# Design review: a minibinder for a peptide ABC transporter binding protein

The target was the periplasmic peptide-binding protein of a peptide ABC transporter from Gammaproteobacteria; the sequence used may represent a single domain. Its site spanned helices, strands and loops, mixing hydrophobic side chains with charged and polar ones.

Target sequence: MGIKGFARSIALLSLFSSFSALAGKADDTLVYASDSEPENISPYHNDLREGVILGRLIWDNLVYRNPDNGHYEPMLATSWKQVDDTTIDFQLREGVKFHNGDPFTADDVVFTLNYVVSPDAKVVTVQNVDWIKSAEKLGDYSIRLHLKKPFPPALEYLSNAVPMFPKKYFEQVGIAGFSRKPIGTGPYKVTAIATGEGVKMDKNPDYFKDTPQGQPKIGHINFRVIADAETRLAELMTGGIDWT

The binder had 65 residues and two helices, and began as: MSRAEAELRAALRRLRIAARFLRRLRREARRAEGGPDSPNYDPDEEQDEYWEENDEYHELWEALR

Predicted starting complex, target first:
């Protein structure tokens, strides 16, 4: 009987079951399940698919890659200029807050970019950052990024692989504390991380308004670990989980 | 959007998620059979995975907003 036959039967049942719910997401929660969870939820300290997806919900990048046309648009940066082959200047968005209420400024960008290239960071995703030489502050909302050499895909990496961390909080708690209670600027903020329970997240009510992705509507995300793939598929088809 | 249209789109989303999941399982099974050092290793699969993960995030985001 293989997975294909089982999946077809479950899909038909799920279609009819979905119709009967009427309320859609009755508890305003999206349940996302996978076979594993990152040991460290920092996007620089895991290489899991789940970690990338969760990381993009918790943290924002400097730029946004529009999925419809492939163009790079403002995100935490409002504009940028290639000054020369190895130098890019960024203007930063004012009025953005981290999940703990701290303001997002050039200090955070400079900290993040210099941290992830330092040996102390022990970055797992080395190729995502090994093209970066350093960053310097030009003003409270202006930074200069130095590349080791010309790197044409720089904006692509700054759109998904190099999210911005809160300097003040990170220095207070270190990477171990940050992994247990991560803080970003993203549309969702983590409320719990527990071994065996996964990750719970709530909508960020203060998510900045001028974002190209828009605002989150679903109030809660529960990430669960379900090791068995057939169980995840069955739960998806019956409405026990919403994403896998 | 009518209620019937919304229900159909939710069901179609669920089917797309299932299809993506099954493709991922097939890739994982093939890699386990050959291993990372196999001469059957296909670098085009890694590039396809990058764009599939990017597409997956944006589909998830559409469900959240």
């Amino acid at each position: 009987m293989g997975i294909k036959g089982f999946a077809r039967s479950i899909a038909l049942l799920s279609l009819f079951s979905s119709f009967s719910a009427l309320a859609g997401k009755a508890d305003d929660t999206l349940v996302y399940a996978s076979d594993s969870e990152p040991e460290n939820i920092s996007p620089y300290h895991n290489d899991l698919r789940e970690g990338v997806i969760l990381g993009r919900l918790i943290w924002d990048n400097l730029v946004y890659r529009n999925p419809d046309n492939g163009h790079y648009e403002p995100m935490l940066a409002t504009s940028w200029k290639q000054v020369d082959d190895t130098t890019i200047d960024f203007q930063l968005r004012e009025g953005v807050k981290f999940h703990n209420g701290d303001p997002f400024t050039a200090d955070d960008v400079v900290f993040t970019l210099n941290y992830v290239v330092s040996p102390d960071a022990k970055v797992v995703t080395v190729q995502n950052v090994d093209w970066i030489k350093s960053a310097e502050k030009l003003g409270d909302y202006s930074i200069r990024l130095h590349l080791k050499k010309p790197f044409p895909p720089a904006l692509e990496y700054l759109s998904n692989a190099v999210p911005m961390f809160p300097k003040k909080y990170f220095e207070q708690v270190g990477i171990a504390g940050f992994s247990r209670k991560p803080i970003g600027t993203g549309p969702y903020k983590v409320t719990a991380i527990a071994t065996g329970e996964g990750v719970k997240m709530d909508k960020n009510p203060d998510y900045f308004k001028d974002t190209p992705q828009g605002q989150p509507k679903i109030g809660h995300i529960n990430f669960r670990v379900i090791a068995d793939a057939e169980t995840r598929l069955a739960e998806l088809m019956t409405g026990g989980i919403d994403w896998t | 959007m009518s209620r019937a249209e919304a229900e159909l789109r939710a069901a179609l989303r669920r089917l797309r998620i299932a299809a993506r999941f099954l493709r991922r399982l097939r890739r994982e099974a093939r890699r386990a059979e050959g291993g990372p050092d196999s001469p059957n290793y296909d670098p085009d699969e890694e590039q396809d995975e990058y764009w599939e993960e990017n597409d997956e995030y944006h589909e998830l985001w559409e469900a959240l907003r």

All structures and binding outcomes were computed predictions, not measurements. Each candidate was made from the baseline, the best design up to that point, and compared with it.

## 1. A11S + L60F

Binder A11 had no stable contact, while L60 lay against target L30 and W243. With A11S + L60F, the binder was predicted to grip the target about as well, and the baseline stayed. S11 grazed target F19, and F60 added target Y32, I53 and L57. The site apparently accepted a ring without rewarding it.

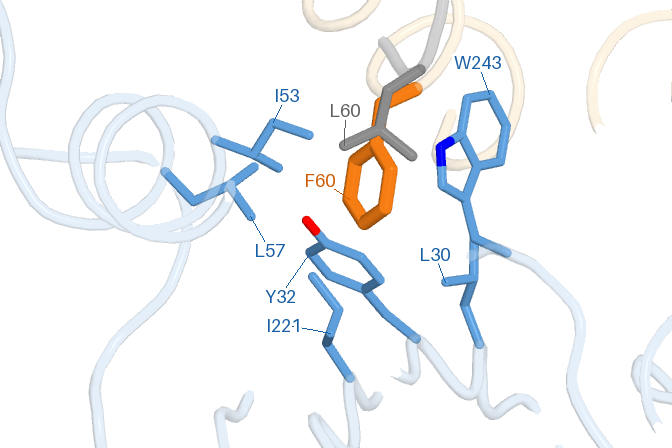
L60F beside target L30, Y32, I53, L57 and W243, with the old side chain gray, the new one orange and target residues blue. Each close-up shows one of several predicted models, with close polar atoms joined by dashes; the description keeps to bonds found in a majority of the models.

## 2. R3L + E7H + R14D + L64H

Binder R3 and E7 grazed target L22, and R14 hydrogen-bonded to the backbone of target L236. L64 nestled among target L30, Y188, I218 and I221. The predicted outcome was a large decline. No reliable pose emerged, so the cause was uncertain, though reversing the charge at 14 and putting a polar ring at 64 were plausible contributors.

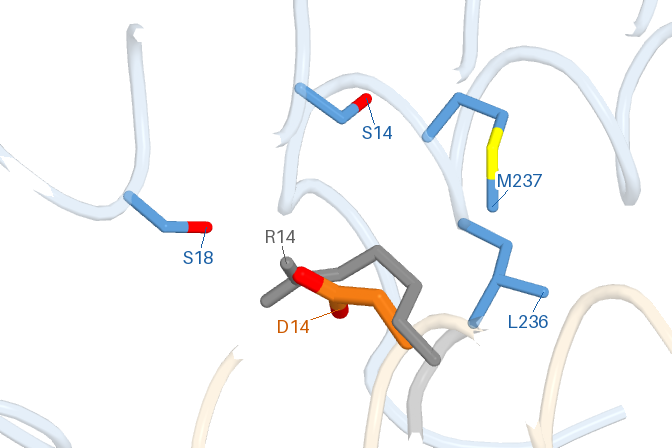
R14D, overlaid on the baseline pose, near target L236 and M237.

## 3. E7L + L25G

Binder E7 brushed target L22, and L25 rested on target A229. E7L + L25G rendered the binder less potent in the prediction. L7 reached target F19, but G25 lost its contact and binder F21 left target R232. Glycine may have cost both packing and helix stability.

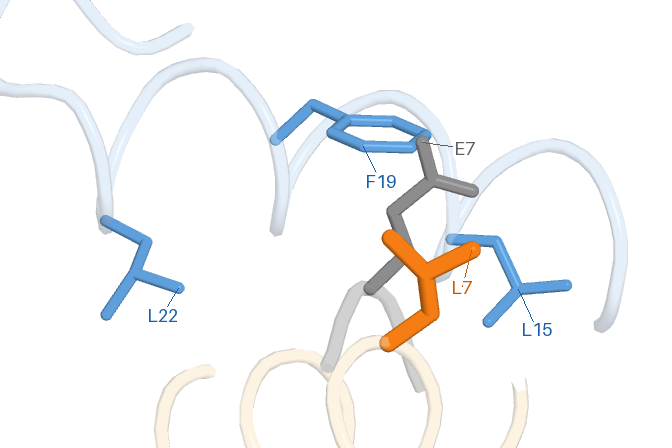
E7L near target L15, F19 and L22.

## 4. E53A

Binder E53, in the second helix, lay against target R49. In the E53A variant, the predicted hold was stronger, and this became the baseline. A53 kept target R49 and added V52. Nearby, binder Y50 traded a hydrogen bond with target E156 for one with N128, and W51 moved from target R65 to Y157. A small, helix-favoring residue probably let this stretch settle better.

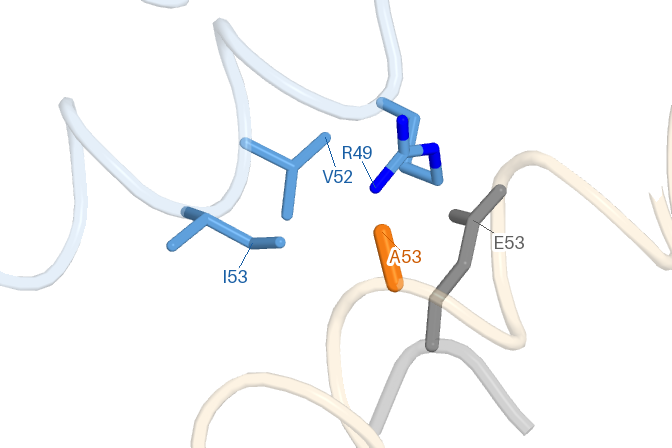
E53A beside target R49, V52 and I53.

## 5. N54Y + D55E + H58F + L60M

Binder N54 hydrogen-bonded to target R56 and touched N160, while D55 had no stable partner. H58 met target Y64 and P67, and L60 met target L30 and W243. With all four changes, the binder was predicted to grip better, and all were carried forward.

Y54 spread over target V52, R56, N160 and A161, its backbone bonding to R56. The longer E55 formed a salt bridge with target R65, despite lying near the like-charged target E156. F58 offered the same partners a less polar ring, and flexible M60 added target Y32 and I53. Binder R14 also gained a salt bridge to target D242, and R24 a hydrogen bond to the target T244 backbone. Fuller packing and charge pairing likely helped, but no single change could be credited.

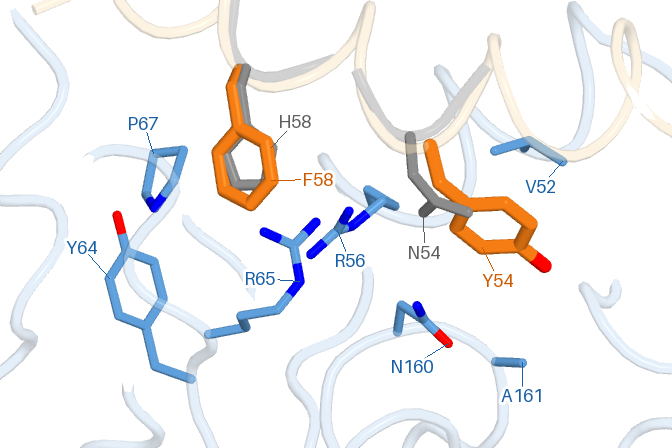
N54Y and H58F among target V52, R56, Y64, P67, N160 and A161.

## 6. A63V

Binder A63 only skimmed target L30, I218 and W243. Changing it to valine left predicted binding essentially unchanged, and the baseline stood. V63 settled against target L30, while binder R14 lost its salt bridge to target D242, possibly offsetting the gain.

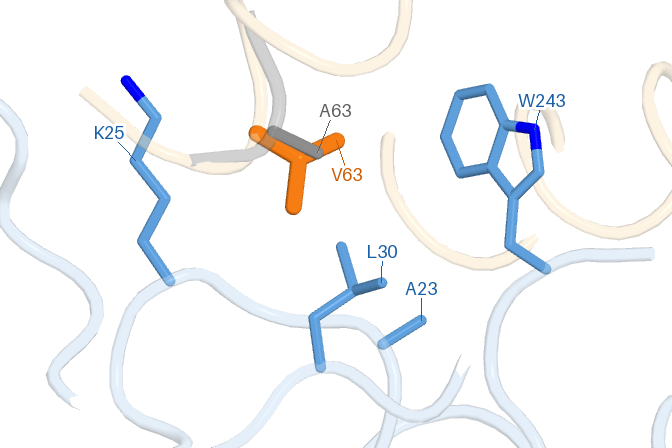
A63V near target A23, K25, L30 and W243.

## 7. D48R + E56D + F58Y + E59D

Binder D48 had no lasting contact, and E56 paired with target R49, touched I53 and hydrogen-bonded to W243. F58 lay on target Y64 and P67, and E59 on target W243. The changes rendered the modelled binder neither more nor less potent and were not kept. R48 stayed free, D56 retained the salt bridge, and Y58 and D59 hydrogen-bonded to the target's R65 backbone and W243, respectively. Conserving the acids and the ring probably preserved the fit.

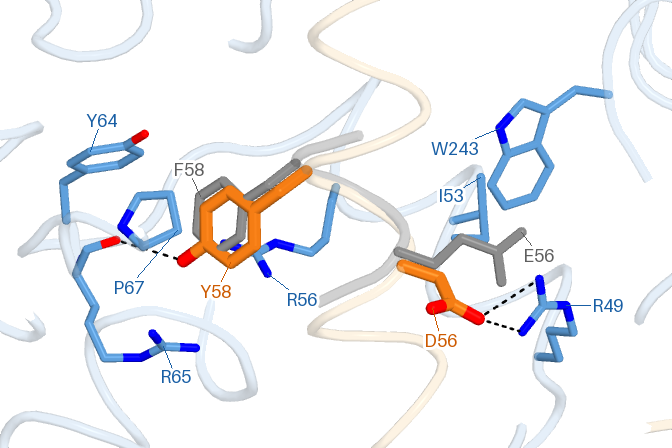
F58Y and E56D with target R49, Y64, R65, P67 and W243.

## 8. E56P + L64M

Binder E56 bridged to target R49, and L64 filled the hydrophobic patch around target Y188 and I218. In the E56P + L64M variant, the predicted hold was far weaker, with no dependable pose. Proline likely disrupted the main binding helix, although methionine's effect was not separated.

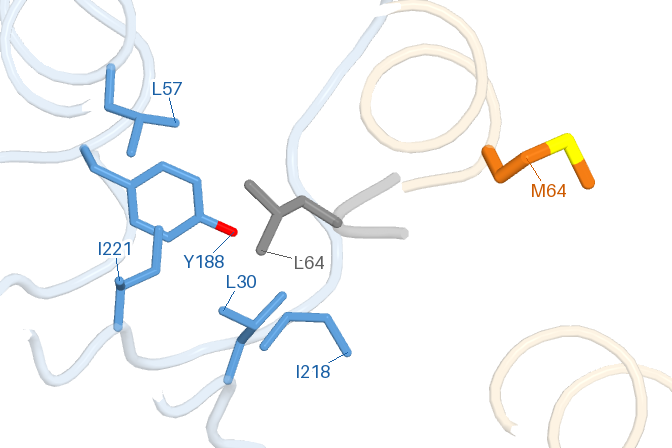
L64M, overlaid on the baseline pose, among target L30, Y188, I218 and I221.

## 9. G34I + A63V

Binder G34, in the first helix, had no stable target contact, and A63 skimmed target L30, I218 and W243. With G34I + A63V, the predicted grip improved, and the pair joined the baseline. V63 again met target L30, while I34 found no partner. Since A63V alone had been neutral, G34I appeared to matter, alone or together with it. Contacts did not explain why; replacing glycine may have steadied the helix.

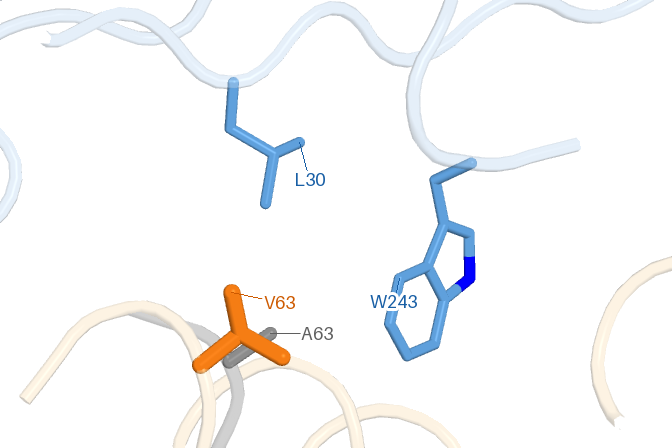
A63V beside target L30 and W243.

## 10. R24Y

Binder R24 lay against target R49, despite their like charges, and bonded to the backbone of target T244. It was changed to tyrosine, and the predicted outcome was a decline. Y24 still touched target R49 but lost the hydrogen bond. New like-charge pairings, binder R20 with target R49 and binder E28 with target D35, may have added to the cost.

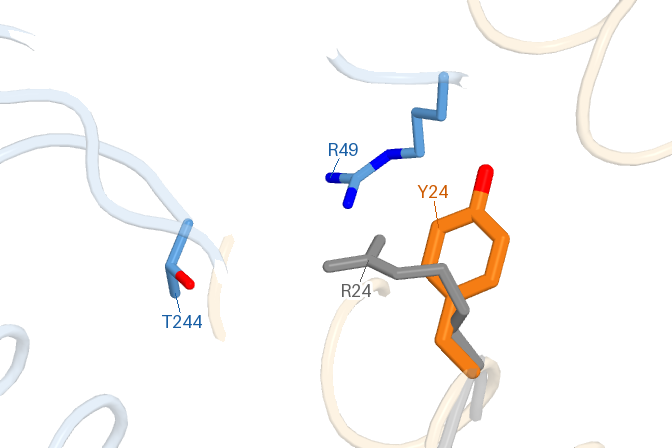
R24Y near target R49 and T244.

## 11. Y50H + E59R

Binder Y50 covered target D47 and V52 and hydrogen-bonded to N128, while E59 rested on target W243. Y50H + E59R rendered the binder less potent as modelled. R59 kept its partner, but H50 barely reached the target, and binder W51 left target N128 and A161. Looser packing around the smaller ring seemed the likelier cause.

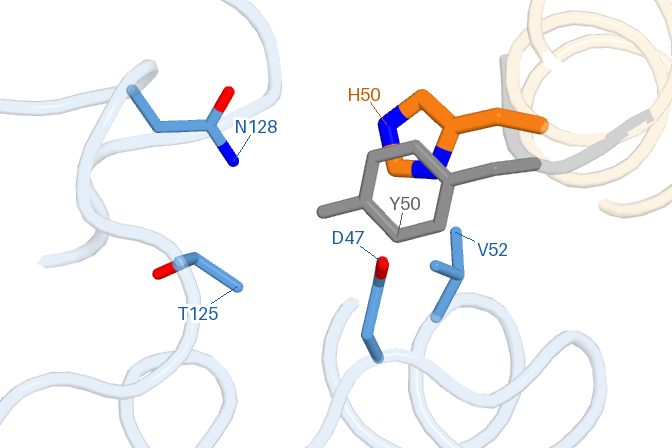
Y50H near target D47, V52, T125 and N128.

## 12. R24Q + F58V

Binder R24 contacted target R49 and T244, and F58 spanned target Y64 and P67. In the R24Q + F58V variant, the computed hold was weaker. Q24 had no lasting contact, and V58 retained only target P67, suggesting that both replacements lacked reach.

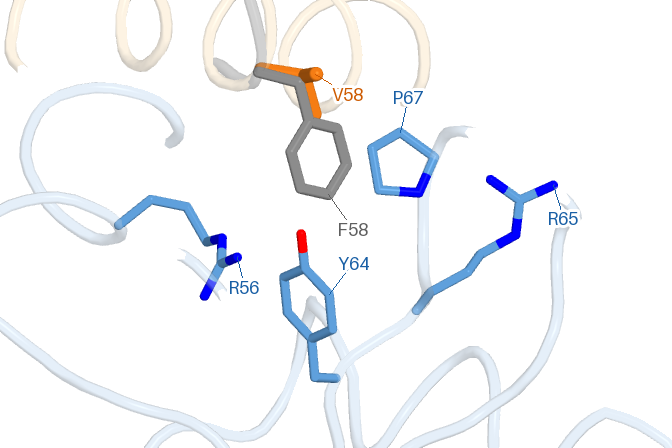
F58V beside target Y64 and P67.

## 13. R24W + Y50L + W51H + W61S

Binder R24 bonded to target T244, while Y50 and W51 flanked target N128. W61 lay across target P187, Y188, Q213, Q215 and P216. With these changes, the binder was predicted to grip far worse, and it could not be placed reliably. Losing the broad W61 ring was a plausible cause, though it was not isolated.

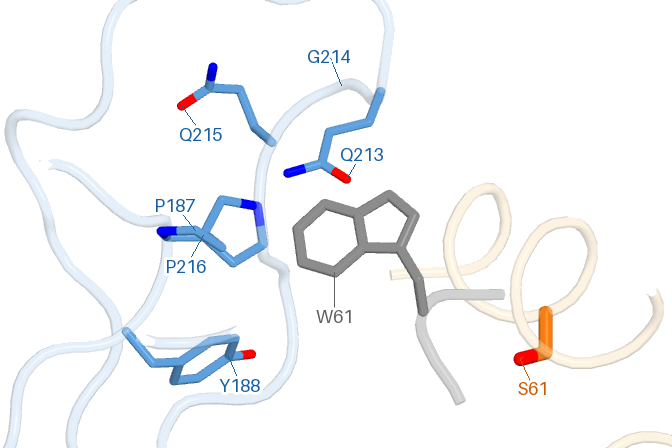
W61S, overlaid on the baseline pose, near target P187, Y188, Q213, Q215 and P216.

## 14. R20Q + F21M + Q47Y + R65Q

Binder R20 and Q47 grazed target W243 and Q127, respectively. F21 sat among target A229, R232, L233 and T244, and the binder's terminal R65 bonded to the target Q213 backbone. The four changes brought a predicted decline. M21 kept the same neighbors, Q20 and Y47 had no stable contacts, and Q65 lost the hydrogen bond. That loss, or poorer filling by methionine, could have been responsible.

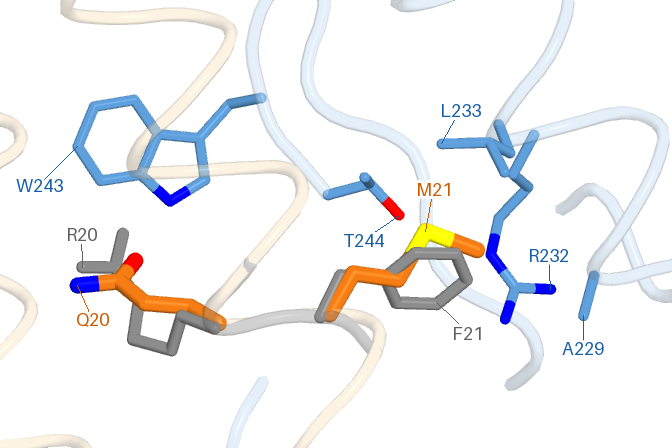
F21M and R20Q near target A229, R232, L233, W243 and T244.

## 15. A10I

Binder A10 brushed target L22. A10I left the binder about equally potent in the prediction and was not retained. I10 made no stable contact, consistent with a peripheral position.

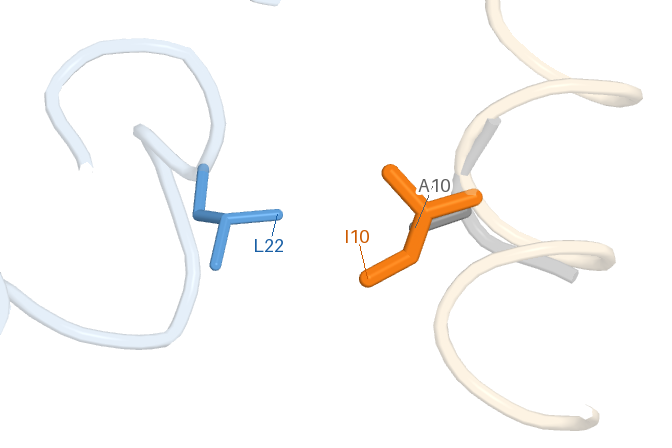
A10I near target L22.

## 16. E7R + Y50R + F58R + L64Q

Binder E7 had no steady partner. Y50 contacted target D47, V52 and N128, F58 covered target Y64 and P67, and L64 occupied its hydrophobic patch. In this variant, the predicted hold was much weaker. R7 stayed free, R50 kept only target D47, and R58 only target P67. Q64 hydrogen-bonded to target Y188 but lost L30 and I221. Polar side chains apparently could not replace the hydrophobic packing.

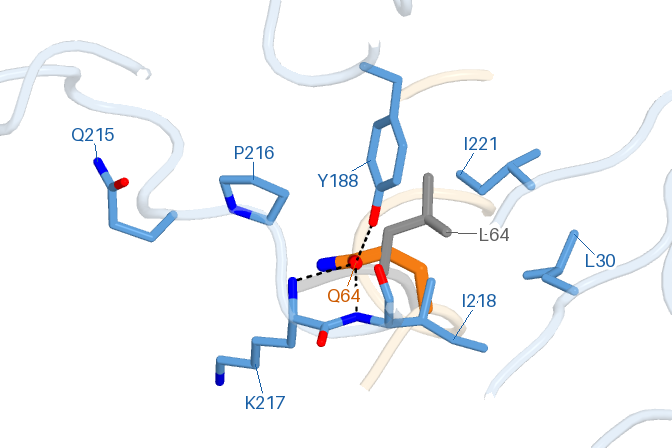
L64Q among target L30, Y188, K217, I218 and I221.

## 17. A10L + Y50L + Y54A + Y57I

Binder A10 grazed target L22, Y50 and Y54 shared target V52, and Y57 lay on target R56 and L57. With the four changes, the binder was expected to grip worse. L10 had no stable contact, and A54 scarcely reached the target. L50 and I57 still packed but lost their hydrogen bonds to target N128 and Q213, respectively. The tyrosines' combination of bulk and hydrogen bonding probably suited this partly polar surface better.

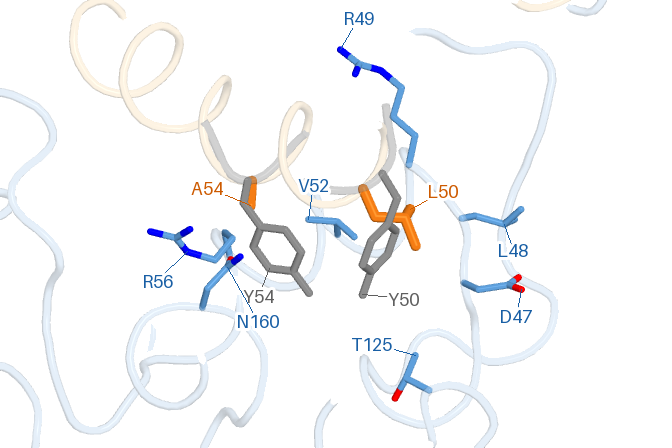
Y50L and Y54A near target D47, L48, V52, R56 and N160.

## The final design and what the target favored

The best design was candidate 9, carrying G34I + E53A + N54Y + D55E + H58F + L60M + A63V. It was predicted to bind far better than the start, with a confidently modelled interface.

Final sequence: MSRAEAELRAALRRLRIAARFLRRLRREARRAEIGPDSPNYDPDEEQDEYWEAYEEYFEMWEVLR

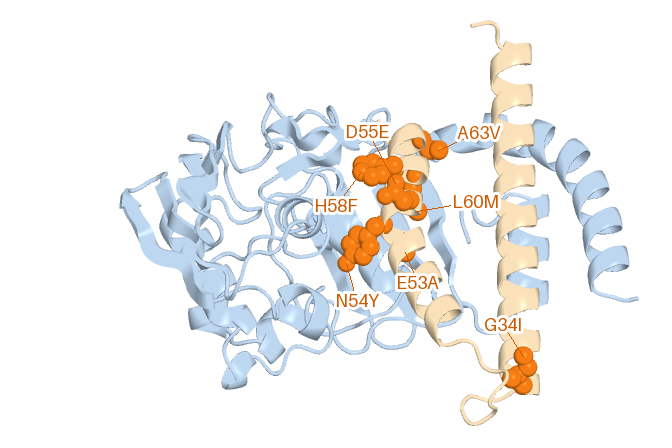
The final complex, with the target pale blue, the binder pale orange and side chains that differ from the start as orange spheres.

The predictions favored an interface carried mainly by the binder's second helix, with aromatics at 50, 51, 54, 57, 58 and 61 and a small residue at 53. Hydrophobic side chains at 60, 63 and 64 gathered around target L30, and acids at 55 and 56 paired with target R65 and R49. On the first helix, I17, F21 and L25 supplied packing, R14 and R24 bonded to the target backbone, and isoleucine was preferred to glycine at 34 alongside V63.

Conservative changes at 56 and 58 to 60 were tolerated, while extra bulk at 10 brought no predicted gain. The predictions argued against replacing R24, stripping interface aromatics, making 64 polar, or putting glycine or proline into the contacting helices. Most of these warnings came from combined changes, so they were less certain for any one position.